Designing a minibinder against a bacterial universal stress protein

An arginine closes the chain of this target, a bacterial universal stress protein, placing a positive charge just beyond its last, largely hydrophobic strand. The starting 79-residue minibinder paired a strand with that one and laid its first helix alongside.

Target sequence: MTYQHLLVPTDGSDLSGKAVDQAVALARQLGARLRILHVQSNFPVSLVGVGELVDTSAIEALMEAARTQTEQILAAARQVAEAGGVPVEVVKRLSSQPAEAIVEEARSQGCDLIVMASHGRRGLEGLLLGSETQRVLTQSPCPVLVVR

Starting binder: SRVDDLLRAIRPLLEEGNQPILEVNVNPKGGSVPIKEVLRSPEDDPKATEESGLSYEERIERFLRKAKKYLDEFEKANQ

Co-folded model of the target and the binder:
Amino acid sequence: MTYQHLLVPTDGSDLSGKAVDQAVALARQLGARLRILHVQSNFPVSLVGVGELVDTSAIEALMEAARTQTEQILAAARQVAEAGGVPVEVVKRLSSQPAEAIVEEARSQGCDLIVMASHGRRGLEGLLLGSETQRVLTQSPCPVLVVR
Amino acid sequence: SRVDDLLRAIRPLLEEGNQPILEVNVNPKGGSVPIKEVLRSPEDDPKATEESGLSYEERIERFLRKAKKYLDEFEKANQ
């Protein structure tokens, strides 16, 4: 039995795109399938407009832009995996805690390897690993391959 | 073993200049020893490269050997 189900978190950054590329290459050699996950931040929309009139068209535009961005991120990642000939599922999760969402996805879907970027969109200069990546490493139910 | 298969698949990525970090928590349920095995390029850790005297190819072999040890431990702990 080989490693069979790789989880690849992506935030649409160039570095997370490199993680997708490497996961596709690994999955081809292993005969594995991919699960590509984007964790979309929760917006506390219930706090918007307290004590004043709320412009619902501005809120709707913000929510539409976020949904559109998520769709674009996952569509691009799916295309890379399909072009590589690798079976793929793409998934969105809504969470304010990306590392915990990643760990729970790996656990609930039976992923046996996580492939992820060392940093997200906001890489901190001088740090080897971003804070979300460090959190995944301490909680992960399976080995983690960190892409730089 | 599946560990050997994984490491065989990772090797071409390392030889092509891709420099992933493999990190394994070998005791995730009772973990008091989070284990990380990291391969770093000369740009990322020039002091370790100079002090070791190892070529990049020798560092790849060392990385894969250590990764195998930790992954085998992980597999045993989760059997």

All structures and binding effects here were computed, and only experiments could confirm them.

The first variant, L6Q/D44N, changed binder Leu6, which rested on target Tyr3 and Leu113, and Asp44, which formed a salt bridge with target Arg148. Its predicted association was strongly disfavored relative to the starting design. No reliable pose emerged; a polar amide in a hydrophobic contact and the lost charge could each have contributed.

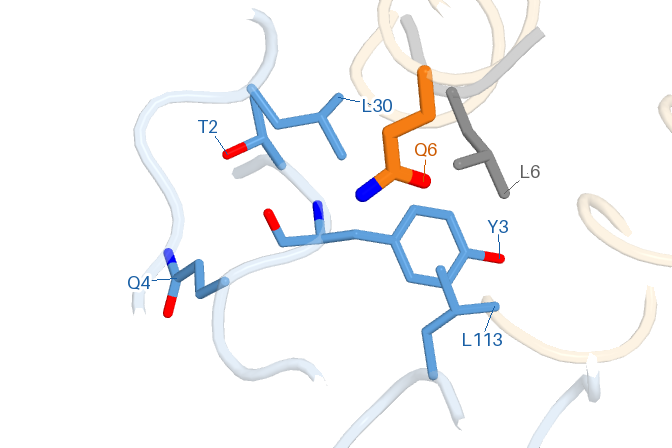
L6Q near target Tyr3 and Leu113, overlaid on the earlier pose, with the old side chain gray, the new one orange and target residues blue. Throughout, dashed lines are the polar contacts of just the one model drawn; a bond that most other predictions lack is treated as absent in the text.

R2I/A9S replaced binder Arg2, which lay against target Met1, Thr2 and Tyr3 and paired with Asp112, and Ala9, which touched target Gln29 and Leu30. Predicted affinity fell sharply. The complex could not be modelled with confidence, perhaps because isoleucine cannot supply the salt bridge, though serine also made a small nonpolar contact polar.

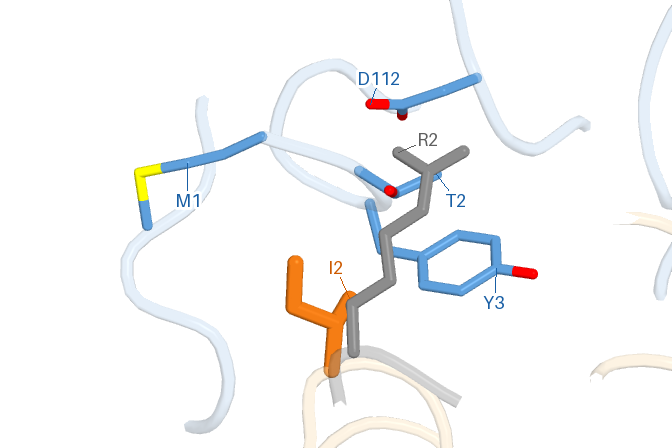
R2I beside target Met1, Thr2, Tyr3 and Asp112.

P20L/D44G altered binder Pro20, on target Leu145, and the Arg148 partner Asp44. Modelled binding improved, and this became the current lead. Leu20 reached target Val147 as well as Leu145, and leucine probably suits a strand better than proline. Gly44 made no lasting contact, but binder Glu43 took over the salt bridge, Gln19 hydrogen-bonded to the Arg148 backbone, and Ile10 met target Leu145.

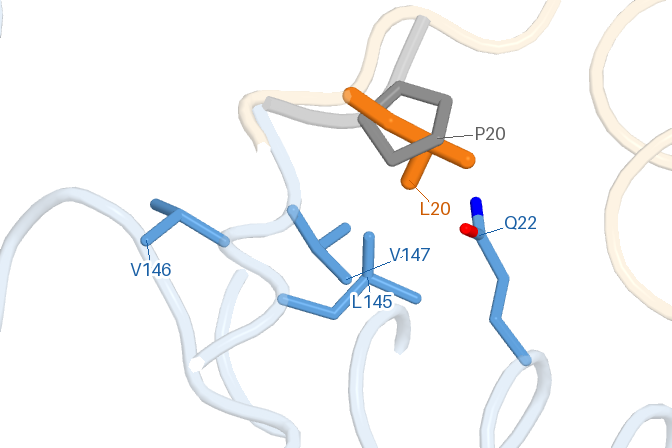
P20L beside target Leu145, Val146 and Val147.

R2L/N18D changed binder Arg2, the partner of target Asp112, and Asn18, which hydrogen-bonded to target Gln22. The computed association was heavily disfavored relative to the current lead. Again there was no dependable pose without the arginine, although the new charge at position 18 may share the blame.

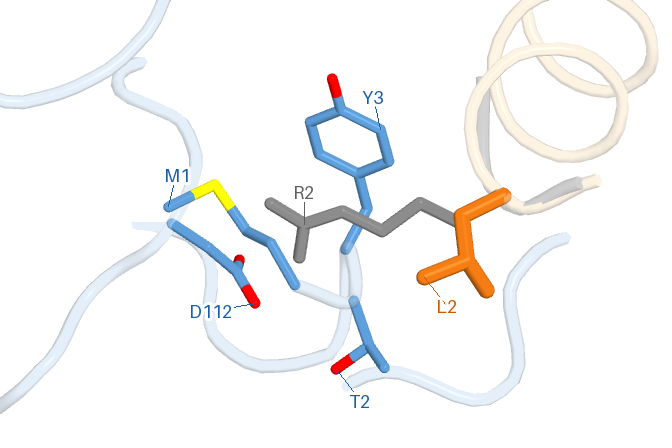
R2L beside target Met1, Thr2, Tyr3 and Asp112.

Q19H/I21T replaced binder Gln19, against target Arg148, and Ile21, which contacted target Leu128, Val146 and Arg148. Predicted affinity went down. His19 kept the glutamine's contacts, while Thr21 retained only the backbone hydrogen bond to Val146, suggesting that strand pairing needs hydrophobic packing to support it.

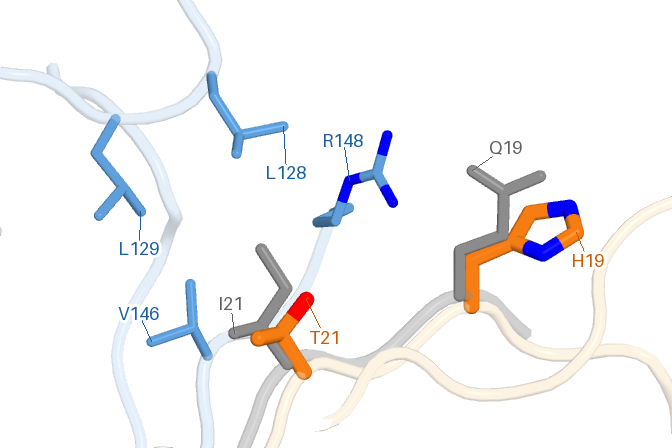
Q19H/I21T among target Leu128, Leu129, Val146 and Arg148.

Q19W/L20I again changed binder Gln19 beside target Arg148, along with Leu20, which covered target Leu145 and Val147. Computed binding was severely impaired. Trp19 held on to Arg148, but Ile20 missed Val147 and binder Ile21 lost its Arg148 contact. Branching close to the backbone may fit position 20 poorly, though the bulky tryptophan arrived with it.

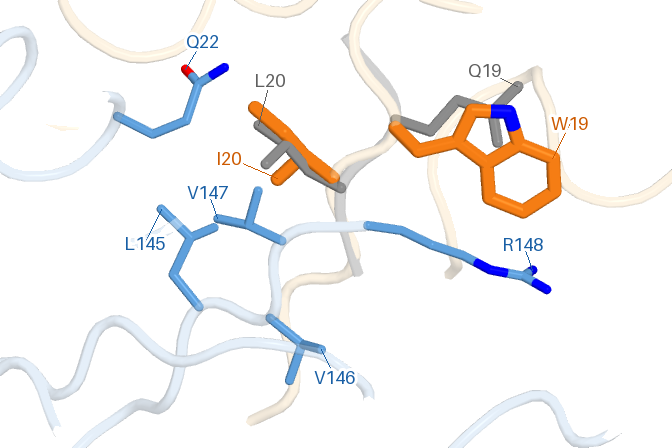
Q19W/L20I beside target Leu145, Val147 and Arg148.

E23A/N25P changed binder Glu23, which touched target Leu137 and paired with the Val144 backbone, and Asn25, which had no steady partner. The predicted association was favored over the current lead, so both edits were kept. Ala23 preserved the old contacts, and Pro25 settled against target Cys142 and Pro143. The ring's nonpolar surface may have helped, as may removing a charge beside Leu137.

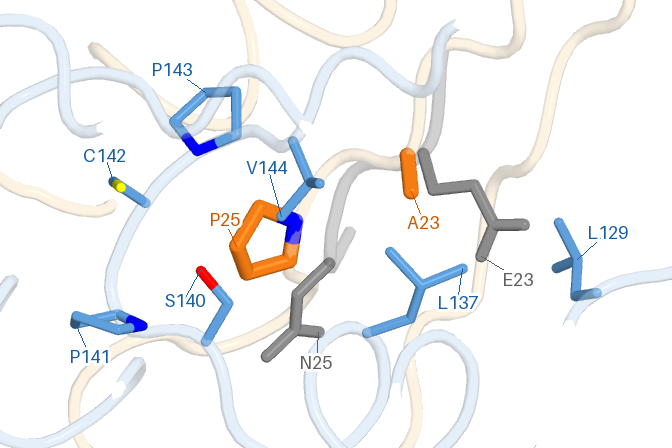
E23A/N25P near target Leu137, Cys142, Pro143 and Val144.

R2M/A9L replaced binder Arg2, bridged to target Asp112, and Ala9, against target Gln29 and Leu30. Predicted affinity dropped. Met2 only grazed the target and made no salt bridge. Leu9 added target Leu26, but binder Leu13 lost that residue and Asn18 left target Gln22, as though the larger side chain had nudged the helix.

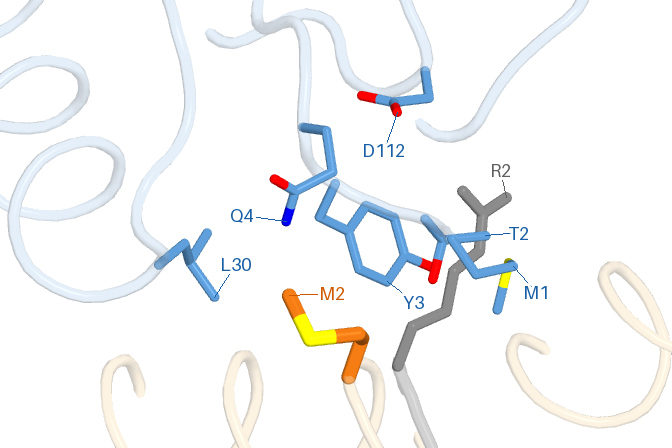
R2M near target Thr2, Tyr3 and Asp112.

L13M/K36R changed binder Leu13, on target Gln22 and Leu26, and Lys36, which had no stable contact. Modelled binding was essentially preserved, and the current lead stayed. Arg36 hydrogen-bonded to the backbone of target Leu137, Thr138 and Ser140, while Met13 lost Leu26 and binder Leu22 lost target Leu145. Gains and losses may have cancelled.

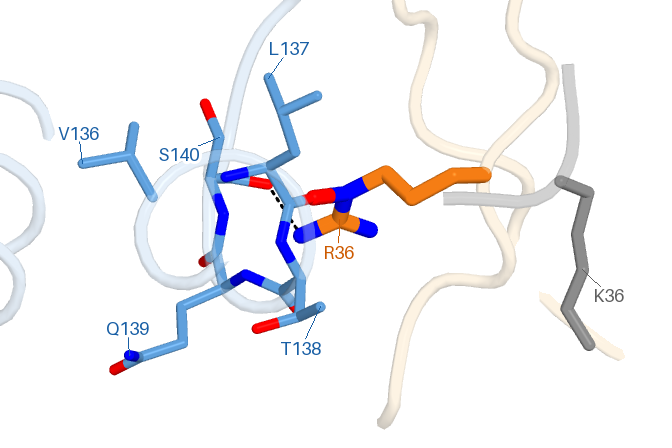
K36R beside target Leu137, Thr138 and Ser140.

Q19E/A23Y edited binder Gln19, against target Arg148, and Ala23, against target Leu137. The computed association was favored, making this the current lead. Glu19 added a salt bridge to Arg148 while keeping its backbone hydrogen bond, a plausible source of the gain. Tyr23 kept alanine's partners. Further along, binder Pro28 met target Pro141, and Ser32 and Val33 hydrogen-bonded to target Thr138.

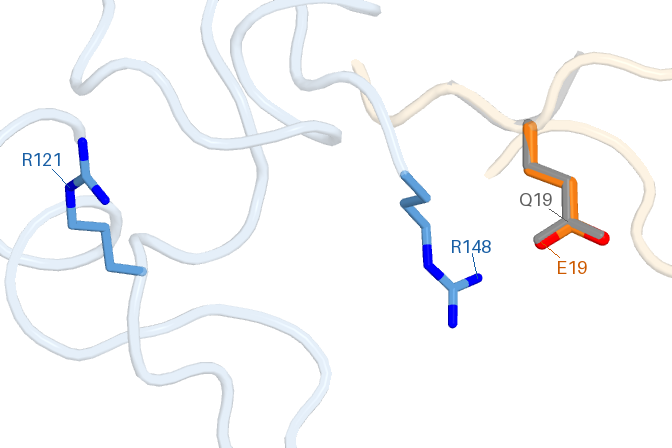
Q19E near target Arg121 and Arg148.

E19A/K69E replaced binder Glu19, the partner of target Arg148, and Lys69, which made no steady contact. Predicted affinity declined. Ala19 kept only the backbone bond, and binder Pro28, Ser32 and Ile35 lost contacts too. Since Glu69 also stayed off the target, losing the glutamate side chain at 19 was the likelier cause.

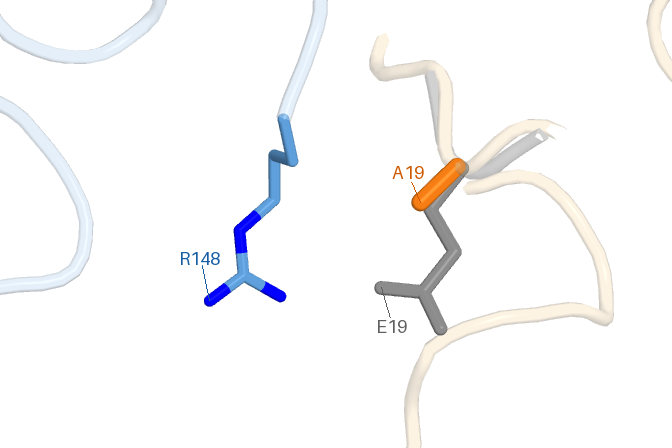
E19A beside target Arg148.

L13M/Y23A changed binder Leu13, on target Gln22 and Leu26, and Tyr23, on target Leu137. Modelled binding was impaired. Both new residues kept their partners, so their own contacts offered little explanation. Elsewhere, binder Asn18 came off target Gln22 and Leu22 off target Leu145.

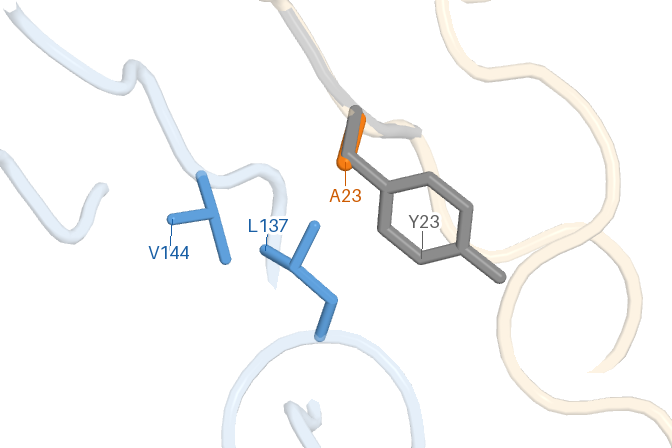
Y23A beside target Leu137 and Val144.

L6M/L22F replaced binder Leu6, on target Tyr3, and Leu22, on target Leu145. The predicted association was disfavored relative to the current lead. Yet Met6 added target Leu113, and Phe22 spread onto target Leu113, Pro143 and Val144. The extra bulk may have shifted the binder, whose Glu19, Pro28 and Ser32 all lost contacts.

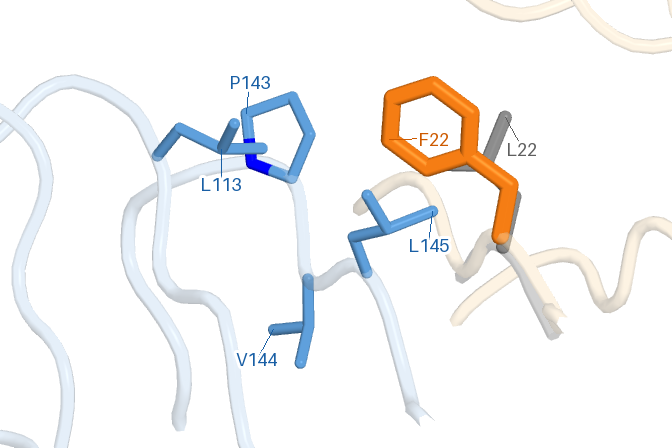
L22F among target Leu113, Pro143, Val144 and Leu145.

Y23L/V33S altered binder Tyr23, on target Leu137, and Val33, whose backbone bonded to target Thr138. Predicted affinity decreased. Leu23 gained target Val146, but Ser33 let go of Thr138, as did binder Ser32, and Ile35 left target Gln134. The loosened loop probably outweighed the added packing.

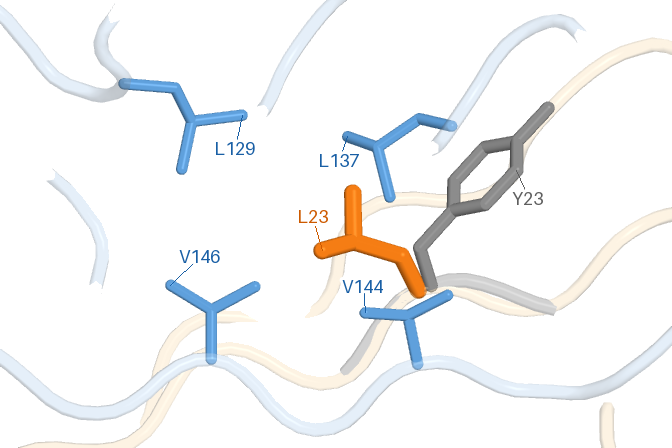
Y23L near target Leu137, Val144 and Val146.

S32H/I35L changed binder Ser32, hydrogen-bonded to target Thr138, and Ile35, which lay on target Gln134, Leu137 and Thr138. Computed binding weakened. His32 merely brushed Thr138 and Leu35 had no persistent contact, suggesting that this loop depends on side-chain shape as well as hydrophobicity.

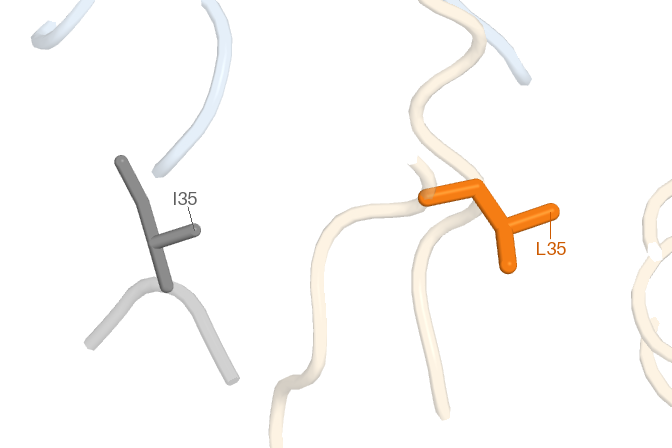
I35L, with the earlier binder overlaid on the new pose and no target residue close enough to draw.

L20T/P25R replaced binder Leu20, on target Leu145 and Val147, and Pro25, on target Ser140, Cys142 and Pro143. The modelled association was strongly disfavored. Thr20, branched like the earlier isoleucine, also missed Val147. Arg25 traded the proline's packing for a hydrogen bond to the target Thr138 backbone, and binder Pro28, Ser32 and Val33 lost their holds. Either edit could have been costly.

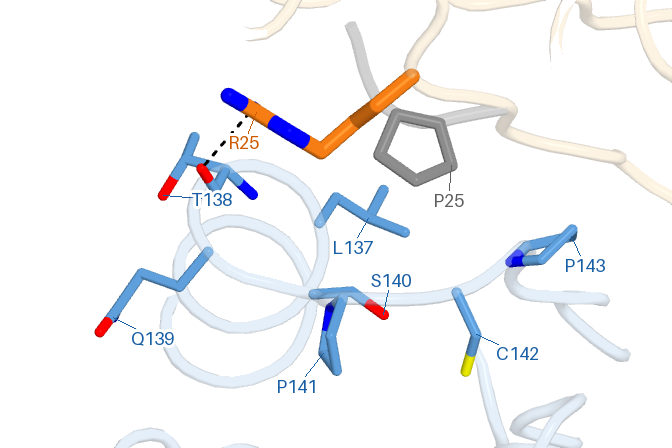
P25R near target Thr138, Ser140, Cys142 and Pro143.

L13T/L22V shortened binder Leu13, on target Gln22 and Leu26, and Leu22, on target Leu145. Predicted affinity went down. Val22 still touched Leu145, but Thr13 lost Leu26 and scarcely reached Gln22, which binder Asn18 also released. Threonine may be too short and polar to span that gap.

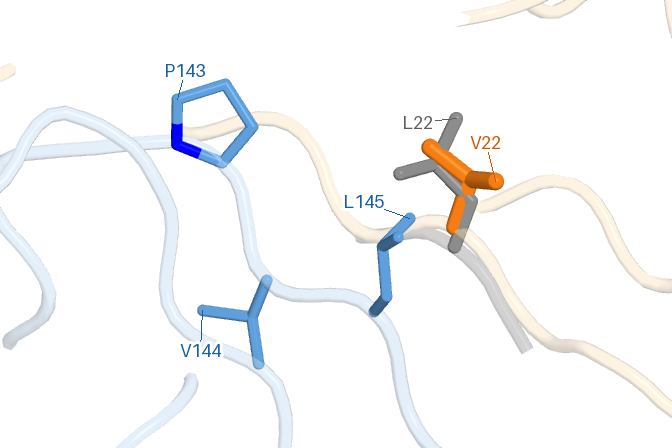
L22V beside target Pro143, Val144 and Leu145.

E19W/P28I changed binder Glu19, bridged to target Arg148, and Pro28, on target Pro141. Modelled binding was impaired. Trp19 spread across target Ser118, Leu128 and Val146 through Arg148, but lost both the salt bridge and the backbone bond, while Ile28 found no steady partner. Broader packing apparently did not repay these losses.

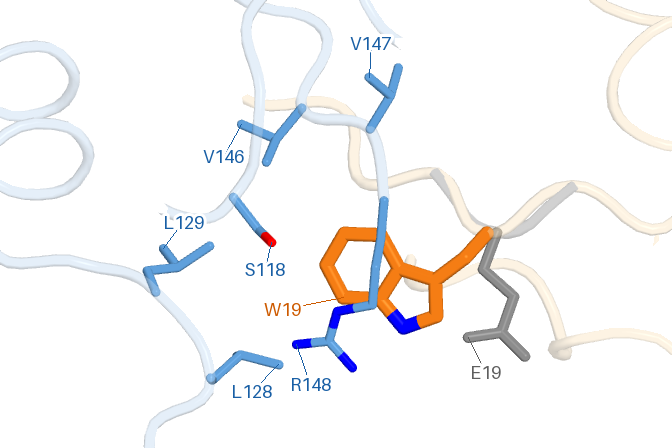
E19W among target Ser118, Leu128, Val146 and Arg148.

The best design overall was the Q19E/A23Y variant, carrying Q19E/P20L/E23Y/N25P/D44G relative to the start. It was predicted to bind far better than the starting design, with a confidently modelled interface.

Final binder: SRVDDLLRAIRPLLEEGNELILYVPVNPKGGSVPIKEVLRSPEGDPKATEESGLSYEERIERFLRKAKKYLDEFEKANQ

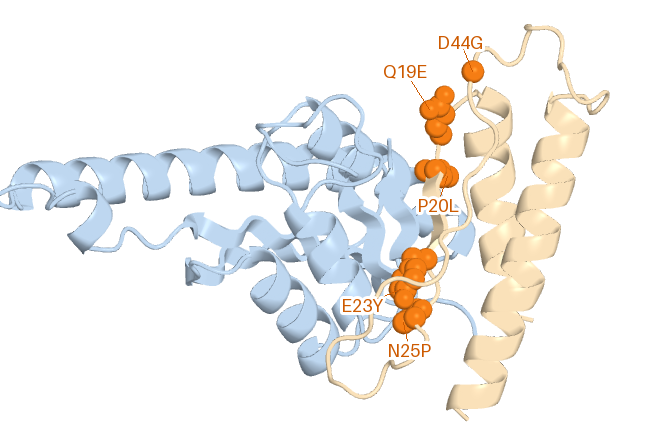
The final complex, with the target pale blue, the binder pale orange and side chains that differ from the start as orange spheres.

The predictions favored a binder strand paired with the backbone of target Val144, Val146 and Arg148 and supported by hydrophobic side chains: Leu20 over target Leu145 and Val147, Ile21 against Leu128, Leu22 on Leu145, and Tyr23 on Leu137. They also favored complementary charges, with binder Glu19 and Glu43 at target Arg148 and binder Arg2 at target Asp112. On the binder's helix, they preferred a small Ala9 between Leu6 and Leu13. In its loop, they preferred Pro25 and Pro28 against target Pro141 through Pro143, with a small polar Ser32, the Val33 backbone and a branched Ile35 around target Thr138.

Because edits came in pairs, these preferences remain inferences. The predictions argued against removing the charge at binder position 2 or 19, placing isoleucine or threonine at 20, shortening the hydrophobic residues at 13 and 21, and adding bulk that gains local contacts while loosening the rest of the interface.